User: What chemical problem does this site on the winged helix-turn-helix protein from Amycolatopsis pose for an antibody Fv?

Target: MQITITPPLAPEDRLFLEDAAEGGALAHRARIVLLAAEGMAVKDIVTTLGVSKPTVILWRKRYAAEGIAGLADRPKPGRPRRVRPVVP

Starting Fv: VH: QVQLQQSGAELARPGASVKLSCKATGYDFTLFHMQWVKQRPGQGMEWIGAIYALLDLSRYTQKFKGKATLTADKSSSTAFMQLRSLASEDSAVYYCARLSFTPFVDDGSYWGQGTTLTVSS VL: QAVVTQESALTTSPGETVTLTCRSSTGAVTPGNYVNWVQEKPDHLFTGLIGGTNKRNPGVPARFSGSLIGDKAALTITGAQTEDEAIYFCALILEDGLVFGGGTKLTVL

Folding the sequences together gives this model.
Amino acid sequence: MQITITPPLAPEDRLFLEDAAEGGALAHRARIVLLAAEGMAVKDIVTTLGVSKPTVILWRKRYAAEGIAGLADRPKPGRPRRVRPVVP
Amino acid sequence: QVQLQQSGAELARPGASVKLSCKATGYDFTLFHMQWVKQRPGQGMEWIGAIYALLDLSRYTQKFKGKATLTADKSSSTAFMQLRSLASEDSAVYYCARLSFTPFVDDGSYWGQGTTLTVSS
Amino acid sequence: QAVVTQESALTTSPGETVTLTCRSSTGAVTPGNYVNWVQEKPDHLFTGLIGGTNKRNPGVPARFSGSLIGDKAALTITGAQTEDEAIYFCALILEDGLVFGGGTKLTVL
């Protein structure tokens, strides 16, 4: 059974991802998506980029679900502060 | 619904800089690419570049690298294009547009009304 | 540097079918180029007609259809109307970015 989920690559996203992959804060995320879209298996992406398997799976899934927007950092859900600031 | 409202006409001297704006309403501005296009009479339409505001990513056609700078203000849903070192060949109508180049959402394409830039000495 | 070529001008009559074409210097136009067709009317009024080769934008009349014919993209107006007199541009995503055609001026007499 083949269980490769290759995310579709929108052509507008490809242009931005190729530039981002050259360096910068999004480079690893961009490289993961580009390699996955070319059909590279998760195992081979891990070896090629030197990133963890959970990291590869995360960004592949994010891109497949949300496109390029899925590559944004997501703050953890915050709780309202339960303590008021202490006045010195 | 979806509307792209561009800033008014600009008159500038050679060597100056100008910053054009494009305010988006009716959709989540940060989730779509914003294209910028130059139109001169007899020259057709030239793609300048695009910005994806959510990730602060911008891309330029080679001709416009160093000439144009694309930025965005997410809080006001406004895209900006700065043109530097203006020359007579920069006189044109400039458009912002959201085009349909994705298999994910096909919501149509939308164009701003254009901003006329005149560079004269 | 890629060039996208369109007919410079075409003339048709109300009720007739007219086809505008869009050719790329880089090779055959494919679905992966996501061809868009845009109409420009006087005073720089731009209206998107077709995206993704053949998908009509919301509100665009059914007489407009997009397709691939041979190596080219095509915009067909079936039963042209006088208000269809306009300039029509195609735009393609190519390897280095978006490229617009030179535009076709359609006259409806």
């Amino acid at each position: 059974m083949q269980i490769t989920i290759t995310p579709p690559l929108a052509p507008e996203d490809r242009l931005f991802l190729e530039d981002a992959a050259e360096g910068g804060a999004l480079a690893h995320r961009a490289r993961i998506v580009l390699l996955a879209a070319e059909g590279m298996a998760v195992k081979d992406i891990v070896t090629t980029l030197g990133v963890s398997k959970p990291t590869v799976i995360l960004w592949r899934k994010r891109y497949a679900a949300e496109g390029i927007a899925g590559l944004a950092d997501r703050p953890k859900p915050g709780r309202p502060r339960r303590v008021r600031p202490v006045v010195p | 619904q979806v509307q792209l409202q561009q800033s008014g006409a600009e008159l500038a001297r050679p060597g100056a800089s100008v910053k054009l704006s494009c305010k988006a309403t009716g959709y989540d501005f940060t989730l779509f690419h914003m294209q910028w296009v130059k139109q001169r009479p007899g020259q057709g339409m030239e793609w300048i570049g695009a910005i994806y505001a959510l990730l602060d990513l911008s891309r330029y056609t080679q001709k416009f690298k160093g000439k144009a700078t694309l930025t965005a203000d997410k809080s006001s849903s406004t895209a900006f294009m700065q043109l530097r070192s203006l020359a007579s060949e920069d006189s044109a109508v400039y458009y912002c547009a959201r085009l349909s180049f994705t298999p994910f959402v096909d919501d149509g394409s939308y164009w701003g009304q254009g901003t006329t830039l005149t560079v004269s000495s | 540097q890629a060039v996208v070529t369109q007919e410079s001008a075409l003339t048709t009559s109300p009720g007739e079918t007219v086809t505008l074409t869009c050719r790329s210097s880089t090779g055959a136009v494919t679905p992966g180029n996501y061809v868009n067709w845009v109409q420009e009317k006087p005073d720089h009024l731009f209206t998107g007609l077709i995206g993704g080769t053949n998908k009509r934008n919301p509100g665009v009349p059914a007489r407009f259809s997009g397709s691939l014919i041979g190596d080219k993209a095509a915009l067909t107006i079936t039963g042209a109307q006088t208000e269809d007199e306009a300039i029509y541009f195609c735009a393609l995503i190519l390897e280095d970015g978006l490229v617009f055609g030179g535009g076709t001026k359609l006259t409806v007499l």

Reply: The site is mostly helical and mixes charged residues (Glu12, Asp13, Asp19) with hydrophobic ones (Leu15, Phe16, Leu26, Ile68), so a binder must cover greasy surface without stranding charges. All structures and binding effects here are computed, not measured.

Antibody residues are labelled HC (heavy chain) or LC (light chain), target residues are unlabelled, and numbering is sequential along each chain. Each variant is built on, and compared with, the best design so far, called the template.

User: What do HC L54F in CDR-H2 and HC F101L in CDR-H3 do?

Reply: The variant ranks lower. HC Phe54 still meets Ala69 and Ala72, and HC Leu101 still meets Glu12, but HC Leu55 loses Leu71. The bulkier ring may displace its neighbour, though neither replacement is isolated.

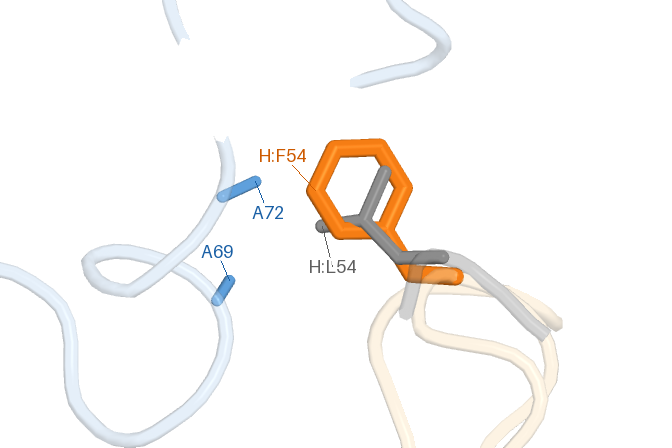
HC L54F beside Ala69 and Ala72, with the old side chain gray, the new one orange and target residues blue. In every panel, a dashed line is a polar contact in that particular model; the text goes by what most predictions agree on, which may be fewer bonds.

User: And HC Y52W, in CDR-H2?

Reply: It is predicted to impair binding. HC Tyr52 lies against Phe16, Ile68 and Ala69 and hydrogen-bonds to the Ala69 backbone. Tryptophan reaches Asp13 but gives up Ala69, while HC Leu55 loses Leu26. Despite some gains elsewhere, the larger ring seems to fit poorly.

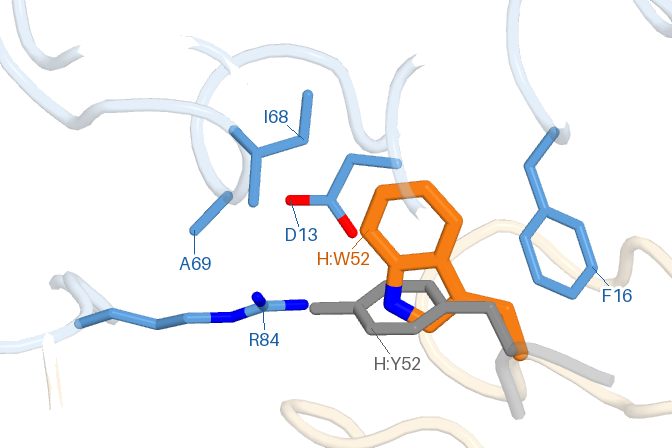
HC Y52W with Asp13, Phe16, Ile68 and Ala69.

User: What about HC H33R in CDR-H1 with HC L57Y in CDR-H2?

Reply: This ranks far lower, and no reliable bound arrangement emerges. In the template, HC His33 touches Glu12 and Phe16, and HC Leu57 covers Phe16 and Leu26. Enlarging both may crowd Phe16.

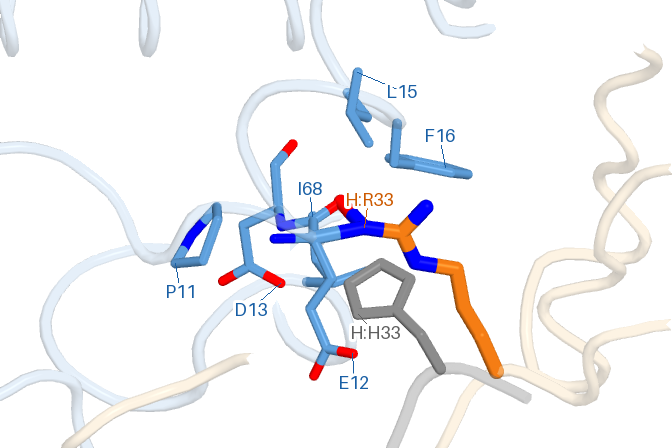
HC H33R with Glu12, Asp13 and Phe16.

User: How do HC L31S in CDR-H1 and HC S58Y in CDR-H2 fare?

Reply: They rank higher and enter the template. Serine drops a faint contact with Ala69, tyrosine grazes Asp19 as well as Phe16, and HC Phe104 gains Glu66. Shedding a largely unused leucine could help, but these marginal contacts explain little.

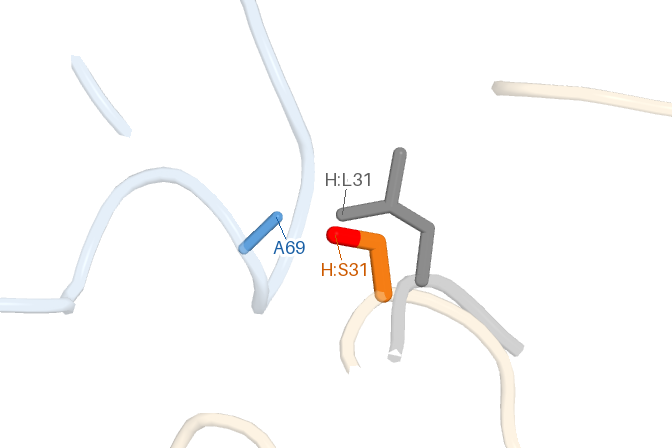
HC L31S near Ala69.

User: What happens with HC I51V in CDR-H2 and HC T102P in CDR-H3?

Reply: The pair is predicted to impair binding severely. Valine brushes Phe16 as isoleucine does, while proline loses a light touch on Ala10. Hydrogen bonds from HC His33 to Asp13 and HC Tyr52 to Ala69 also vanish. Proline's restricted backbone may distort the loop, though valine could contribute.

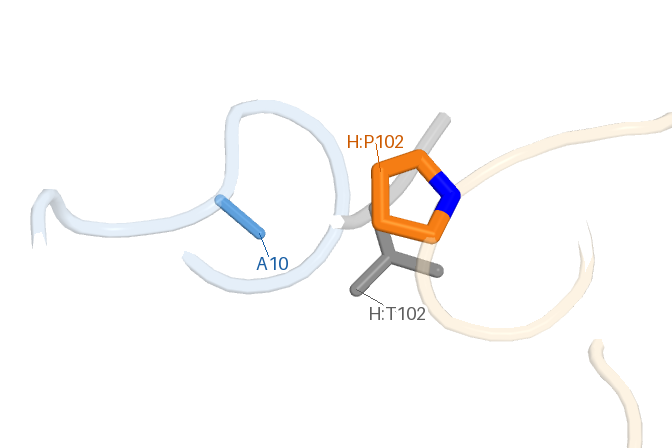
HC T102P near Ala10.

User: And HC P103D in CDR-H3 with LC D96S in CDR-L3?

Reply: That variant ranks much lower. HC Pro103 rests on Ala10 and LC Asp96 skims Leu15, whereas neither successor holds a contact. HC Phe104 also loses Tyr63, Glu66 and Gly67, suggesting that proline helps position this ring.

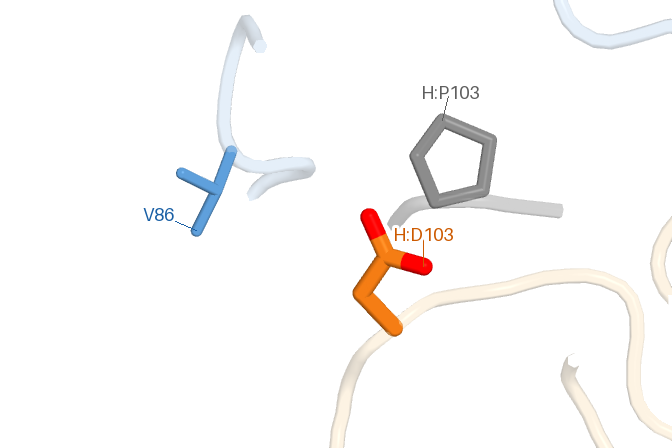
HC P103D with Val86, the old binder laid onto the new pose.

User: What of HC R59G in CDR-H2 with HC F101Q?

Reply: Together they rank lower. HC Arg59 forms a salt bridge with Asp19, hydrogen-bonds to the Leu15 backbone and lies along Leu15 and Phe16. Glycine retains only glancing contact. HC Gln101 adds a hydrogen bond to Glu12, but the pose shifts and HC Leu54 leaves Ala69 and Ala72. The arginine plausibly acts as an anchor.

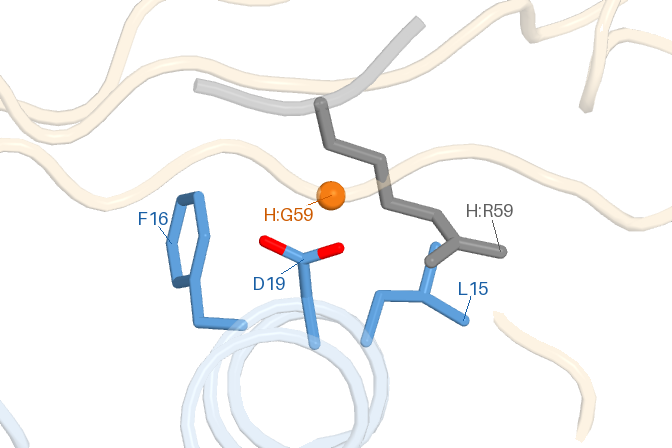
HC R59G with Leu15, Phe16 and Asp19.

User: What if HC H33R is paired with HC F104Y in CDR-H3?

Reply: The rank is about the same, so the template stays. Arginine trades histidine's hydrogen bonds to Glu12 and Asp13 for a salt bridge with Asp13. Tyrosine also bonds to Asp13 and keeps Gly67, but loses Ala10, Tyr63 and Glu66. Polar gains may offset lost packing. Arginine can evidently fit here, which casts suspicion on HC L57Y, or the combination, in the earlier pairing.

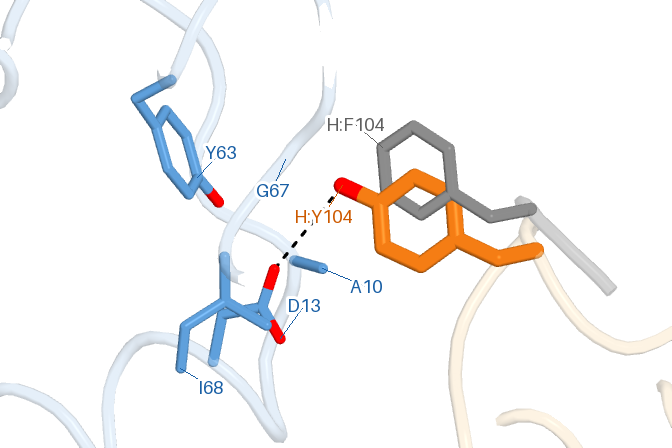
HC F104Y with Ala10, Asp13, Tyr63 and Gly67, the old binder laid onto the new pose.

User: How about HC T102A with LC E95D in CDR-L3?

Reply: These are predicted to impair binding. Alanine stays loosely beside Ala10, but the shorter aspartate only grazes Leu15, and the backbone hydrogen bond between LC Glu95 and Arg14 disappears. HC Phe104 loses Tyr63 and Glu66, perhaps because its loop settles differently without the threonine hydroxyl.

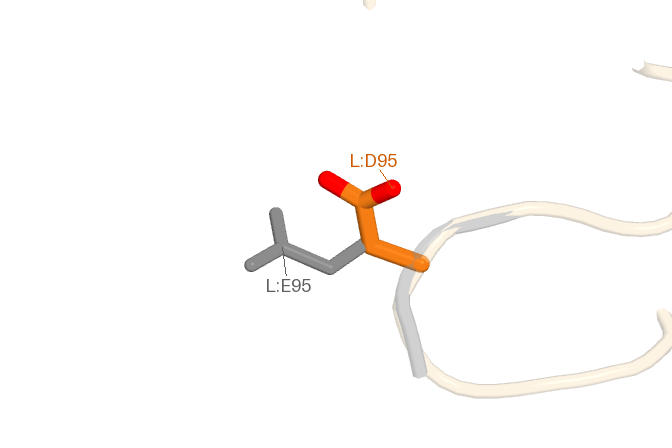
LC E95D, the old binder laid onto the new pose.

User: What does HC F104G do alone?

Reply: It ranks lower. The ring spans Ala10, Tyr63, Glu66 and Gly67, while glycine makes no lasting contact. Hydrogen bonds to Ala69 and Arg14 go too, so the ring probably steadies the wider interface.

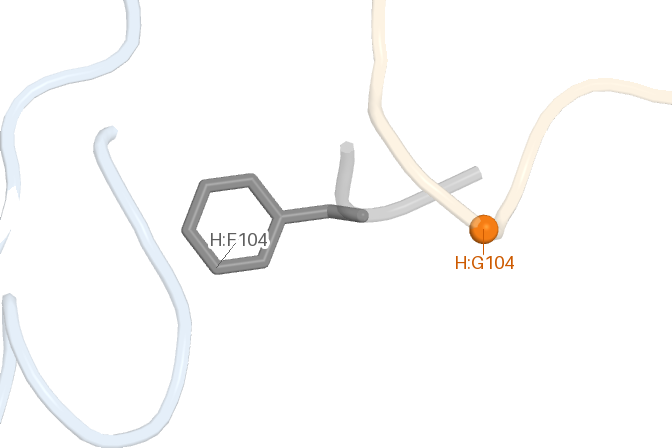
HC F104G, the old binder laid onto the new pose.

User: And HC Q35L, at the end of CDR-H1?

Reply: It is predicted to impair binding sharply. Glutamine touches Glu12 only lightly in this template, though it hydrogen-bonds to it in the starting design. Leucine loses that contact, HC Pro103 loses Ala10, and HC Phe104 loses Tyr63 and Glu66. The amide may both accommodate the carboxylate and support CDR-H3.

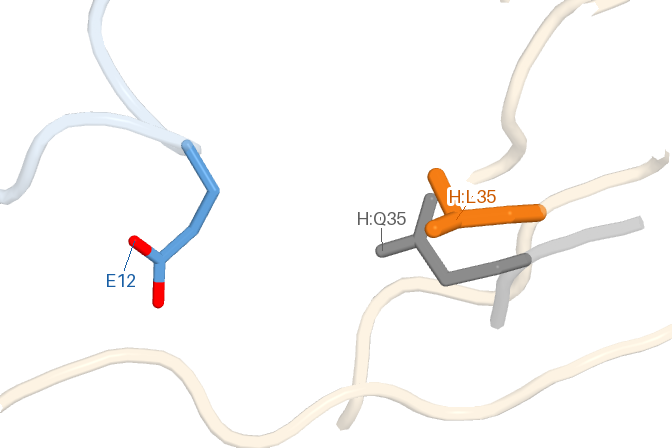
HC Q35L near Glu12.

User: What about HC H33Y?

Reply: This variant ranks higher and becomes the template. Tyrosine keeps histidine's packing against Glu12 and Phe16 and a hydrogen bond to Asp13, although the bond to Glu12 goes and HC Tyr52 leaves Phe16. A larger ring with a hydroxyl may suit this boundary between hydrophobic and acidic surface.

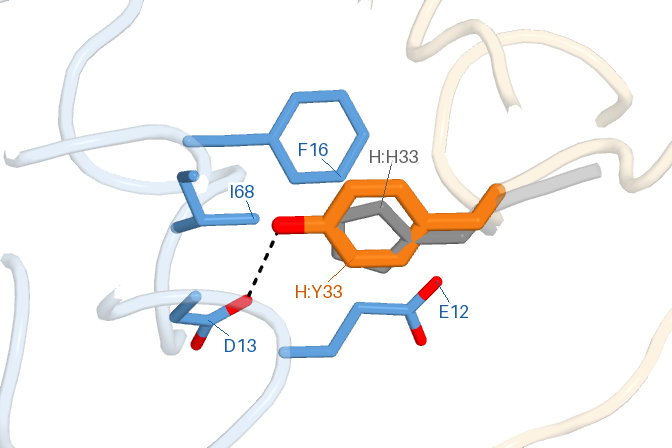
HC H33Y with Glu12, Asp13, Phe16 and Ile68, the old binder laid onto the new pose.

User: What follows from HC F32E in CDR-H1 and HC R98E in CDR-H3?

Reply: The rank is essentially unchanged, and neither is kept. These positions make no consistent target contact before or after, which may explain why added negative charge is tolerated. HC Phe101 does lose Glu12.

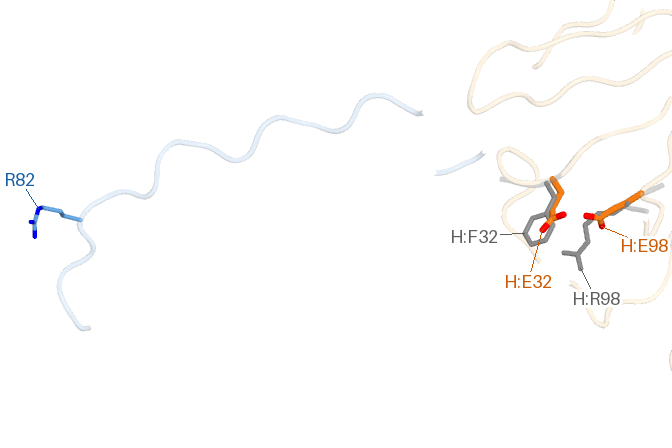
HC F32E and HC R98E with Arg82.

User: And HC Y52G with HC L54N?

Reply: They rank far lower, leaving the binder's placement uncertain. The original side chains together cover Ile68, Ala69 and Ala72. Removing the ring and making its neighbour polar probably strips too much hydrophobic contact from this patch.

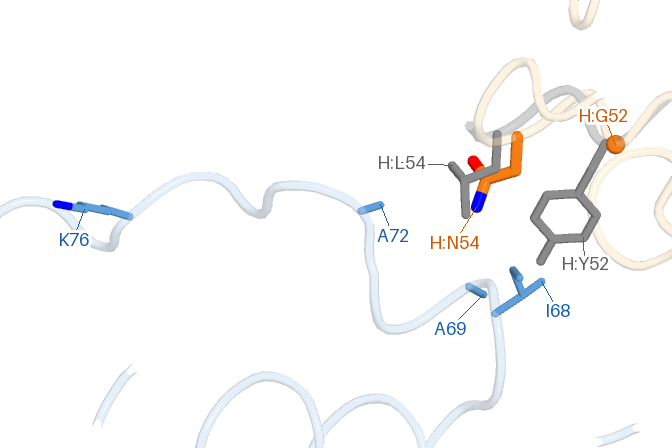
HC Y52G and HC L54N with Ile68, Ala69 and Ala72.

User: How does HC Y52F fare with LC E95D?

Reply: The pair is predicted to improve binding and is carried forward. Phenylalanine keeps Ile68 and Ala69 without tyrosine's hydrogen bond, suggesting that ring fit matters more than the hydroxyl. LC Asp95 skims Arg14 and Leu15, as glutamate does in this template, and the HC Phe101 backbone gains a hydrogen bond to Glu12. LC E95D also appears in a lower-ranked variant, so its own effect is unclear.

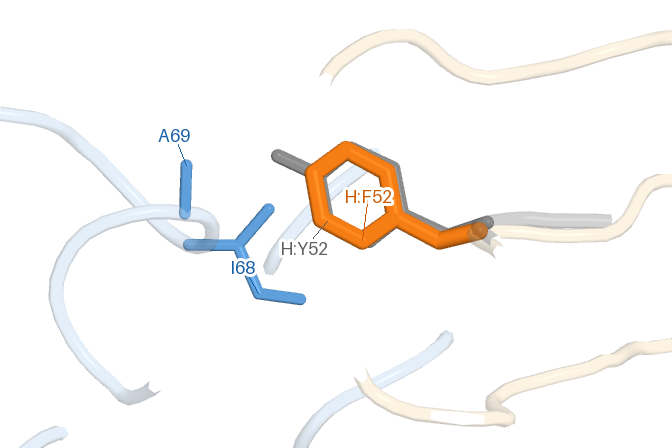
HC Y52F with Ile68 and Ala69.

User: What does HC L99Y in CDR-H3 do?

Reply: It ranks lower. Both side chains only brush Glu12, and HC Arg59 loses its hydrogen bond to the Leu15 backbone. The added bulk finds no new partner and may nudge its surroundings.

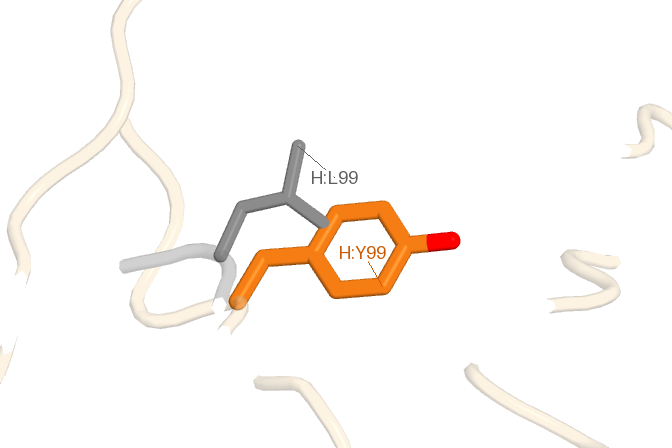
HC L99Y in close-up.

User: And HC T102S with LC N33H in CDR-L1?

Reply: The variant ranks higher and becomes the template. Serine touches Ala10 more lightly than threonine, and histidine grazes Pro11, which asparagine does not reliably reach. HC Phe101 loses Glu12, and HC Arg59 its bond to the Leu15 backbone, so the contacts do not explain the gain. Unlike alanine or proline, serine keeps a hydroxyl, which may support the loop.

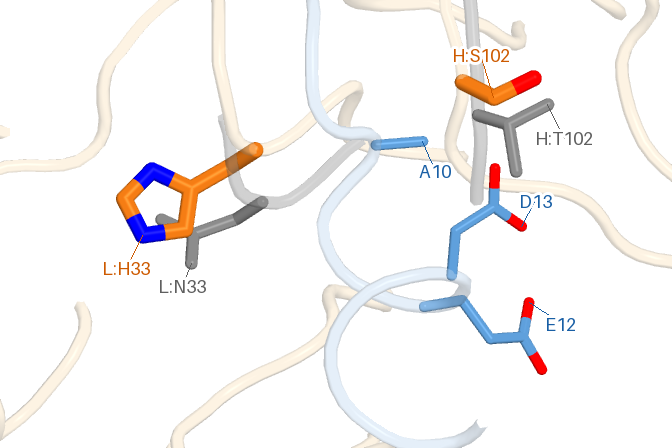
HC T102S and LC N33H with Ala10, Glu12 and Asp13.

User: Which design is best overall, and what does this target want?

Reply: The best carries HC L31S, H33Y, Y52F, S58Y and T102S with LC N33H and E95D. It ranks far higher than the start, with a confidently predicted interface.

Final Fv: VH: QVQLQQSGAELARPGASVKLSCKATGYDFTSFYMQWVKQRPGQGMEWIGAIFALLDLYRYTQKFKGKATLTADKSSSTAFMQLRSLASEDSAVYYCARLSFSPFVDDGSYWGQGTTLTVSS VL: QAVVTQESALTTSPGETVTLTCRSSTGAVTPGHYVNWVQEKPDHLFTGLIGGTNKRNPGVPARFSGSLIGDKAALTITGAQTEDEAIYFCALILDDGLVFGGGTKLTVL

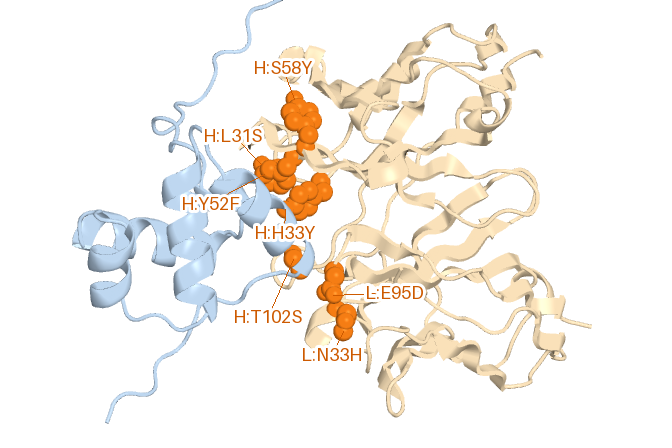
The final complex, with the target pale blue, the binder pale orange and side chains that differ from the start as orange spheres.

The predictions favor hydrophobic cover from CDR-H2: a phenyl ring at HC position 52 against Ile68 and Ala69, and leucines at HC positions 54, 55 and 57 across Ala72, Leu71, Leu26 and Phe16. HC Phe104 supplies another ring, lying along Tyr63 to Gly67. LC Tyr34 and LC Ile93, never varied, cover Pro11.

For the acidic residues, they favor polar partners: HC Gln35 for Glu12, HC Tyr33 for Asp13 and HC Arg59 for Asp19. HC Tyr33 and HC Arg59 also lie against Phe16, serving both kinds of surface.

They argue against tryptophan at HC position 52, leucine at 35, tyrosine at 99 and glycine at 104. Less certainly, since the evidence comes from paired replacements, they favor keeping HC Pro103, HC Phe101 and a small hydroxyl-bearing residue at HC position 102, and avoiding glycine at HC positions 52 and 59 or larger rings at 54 and 57.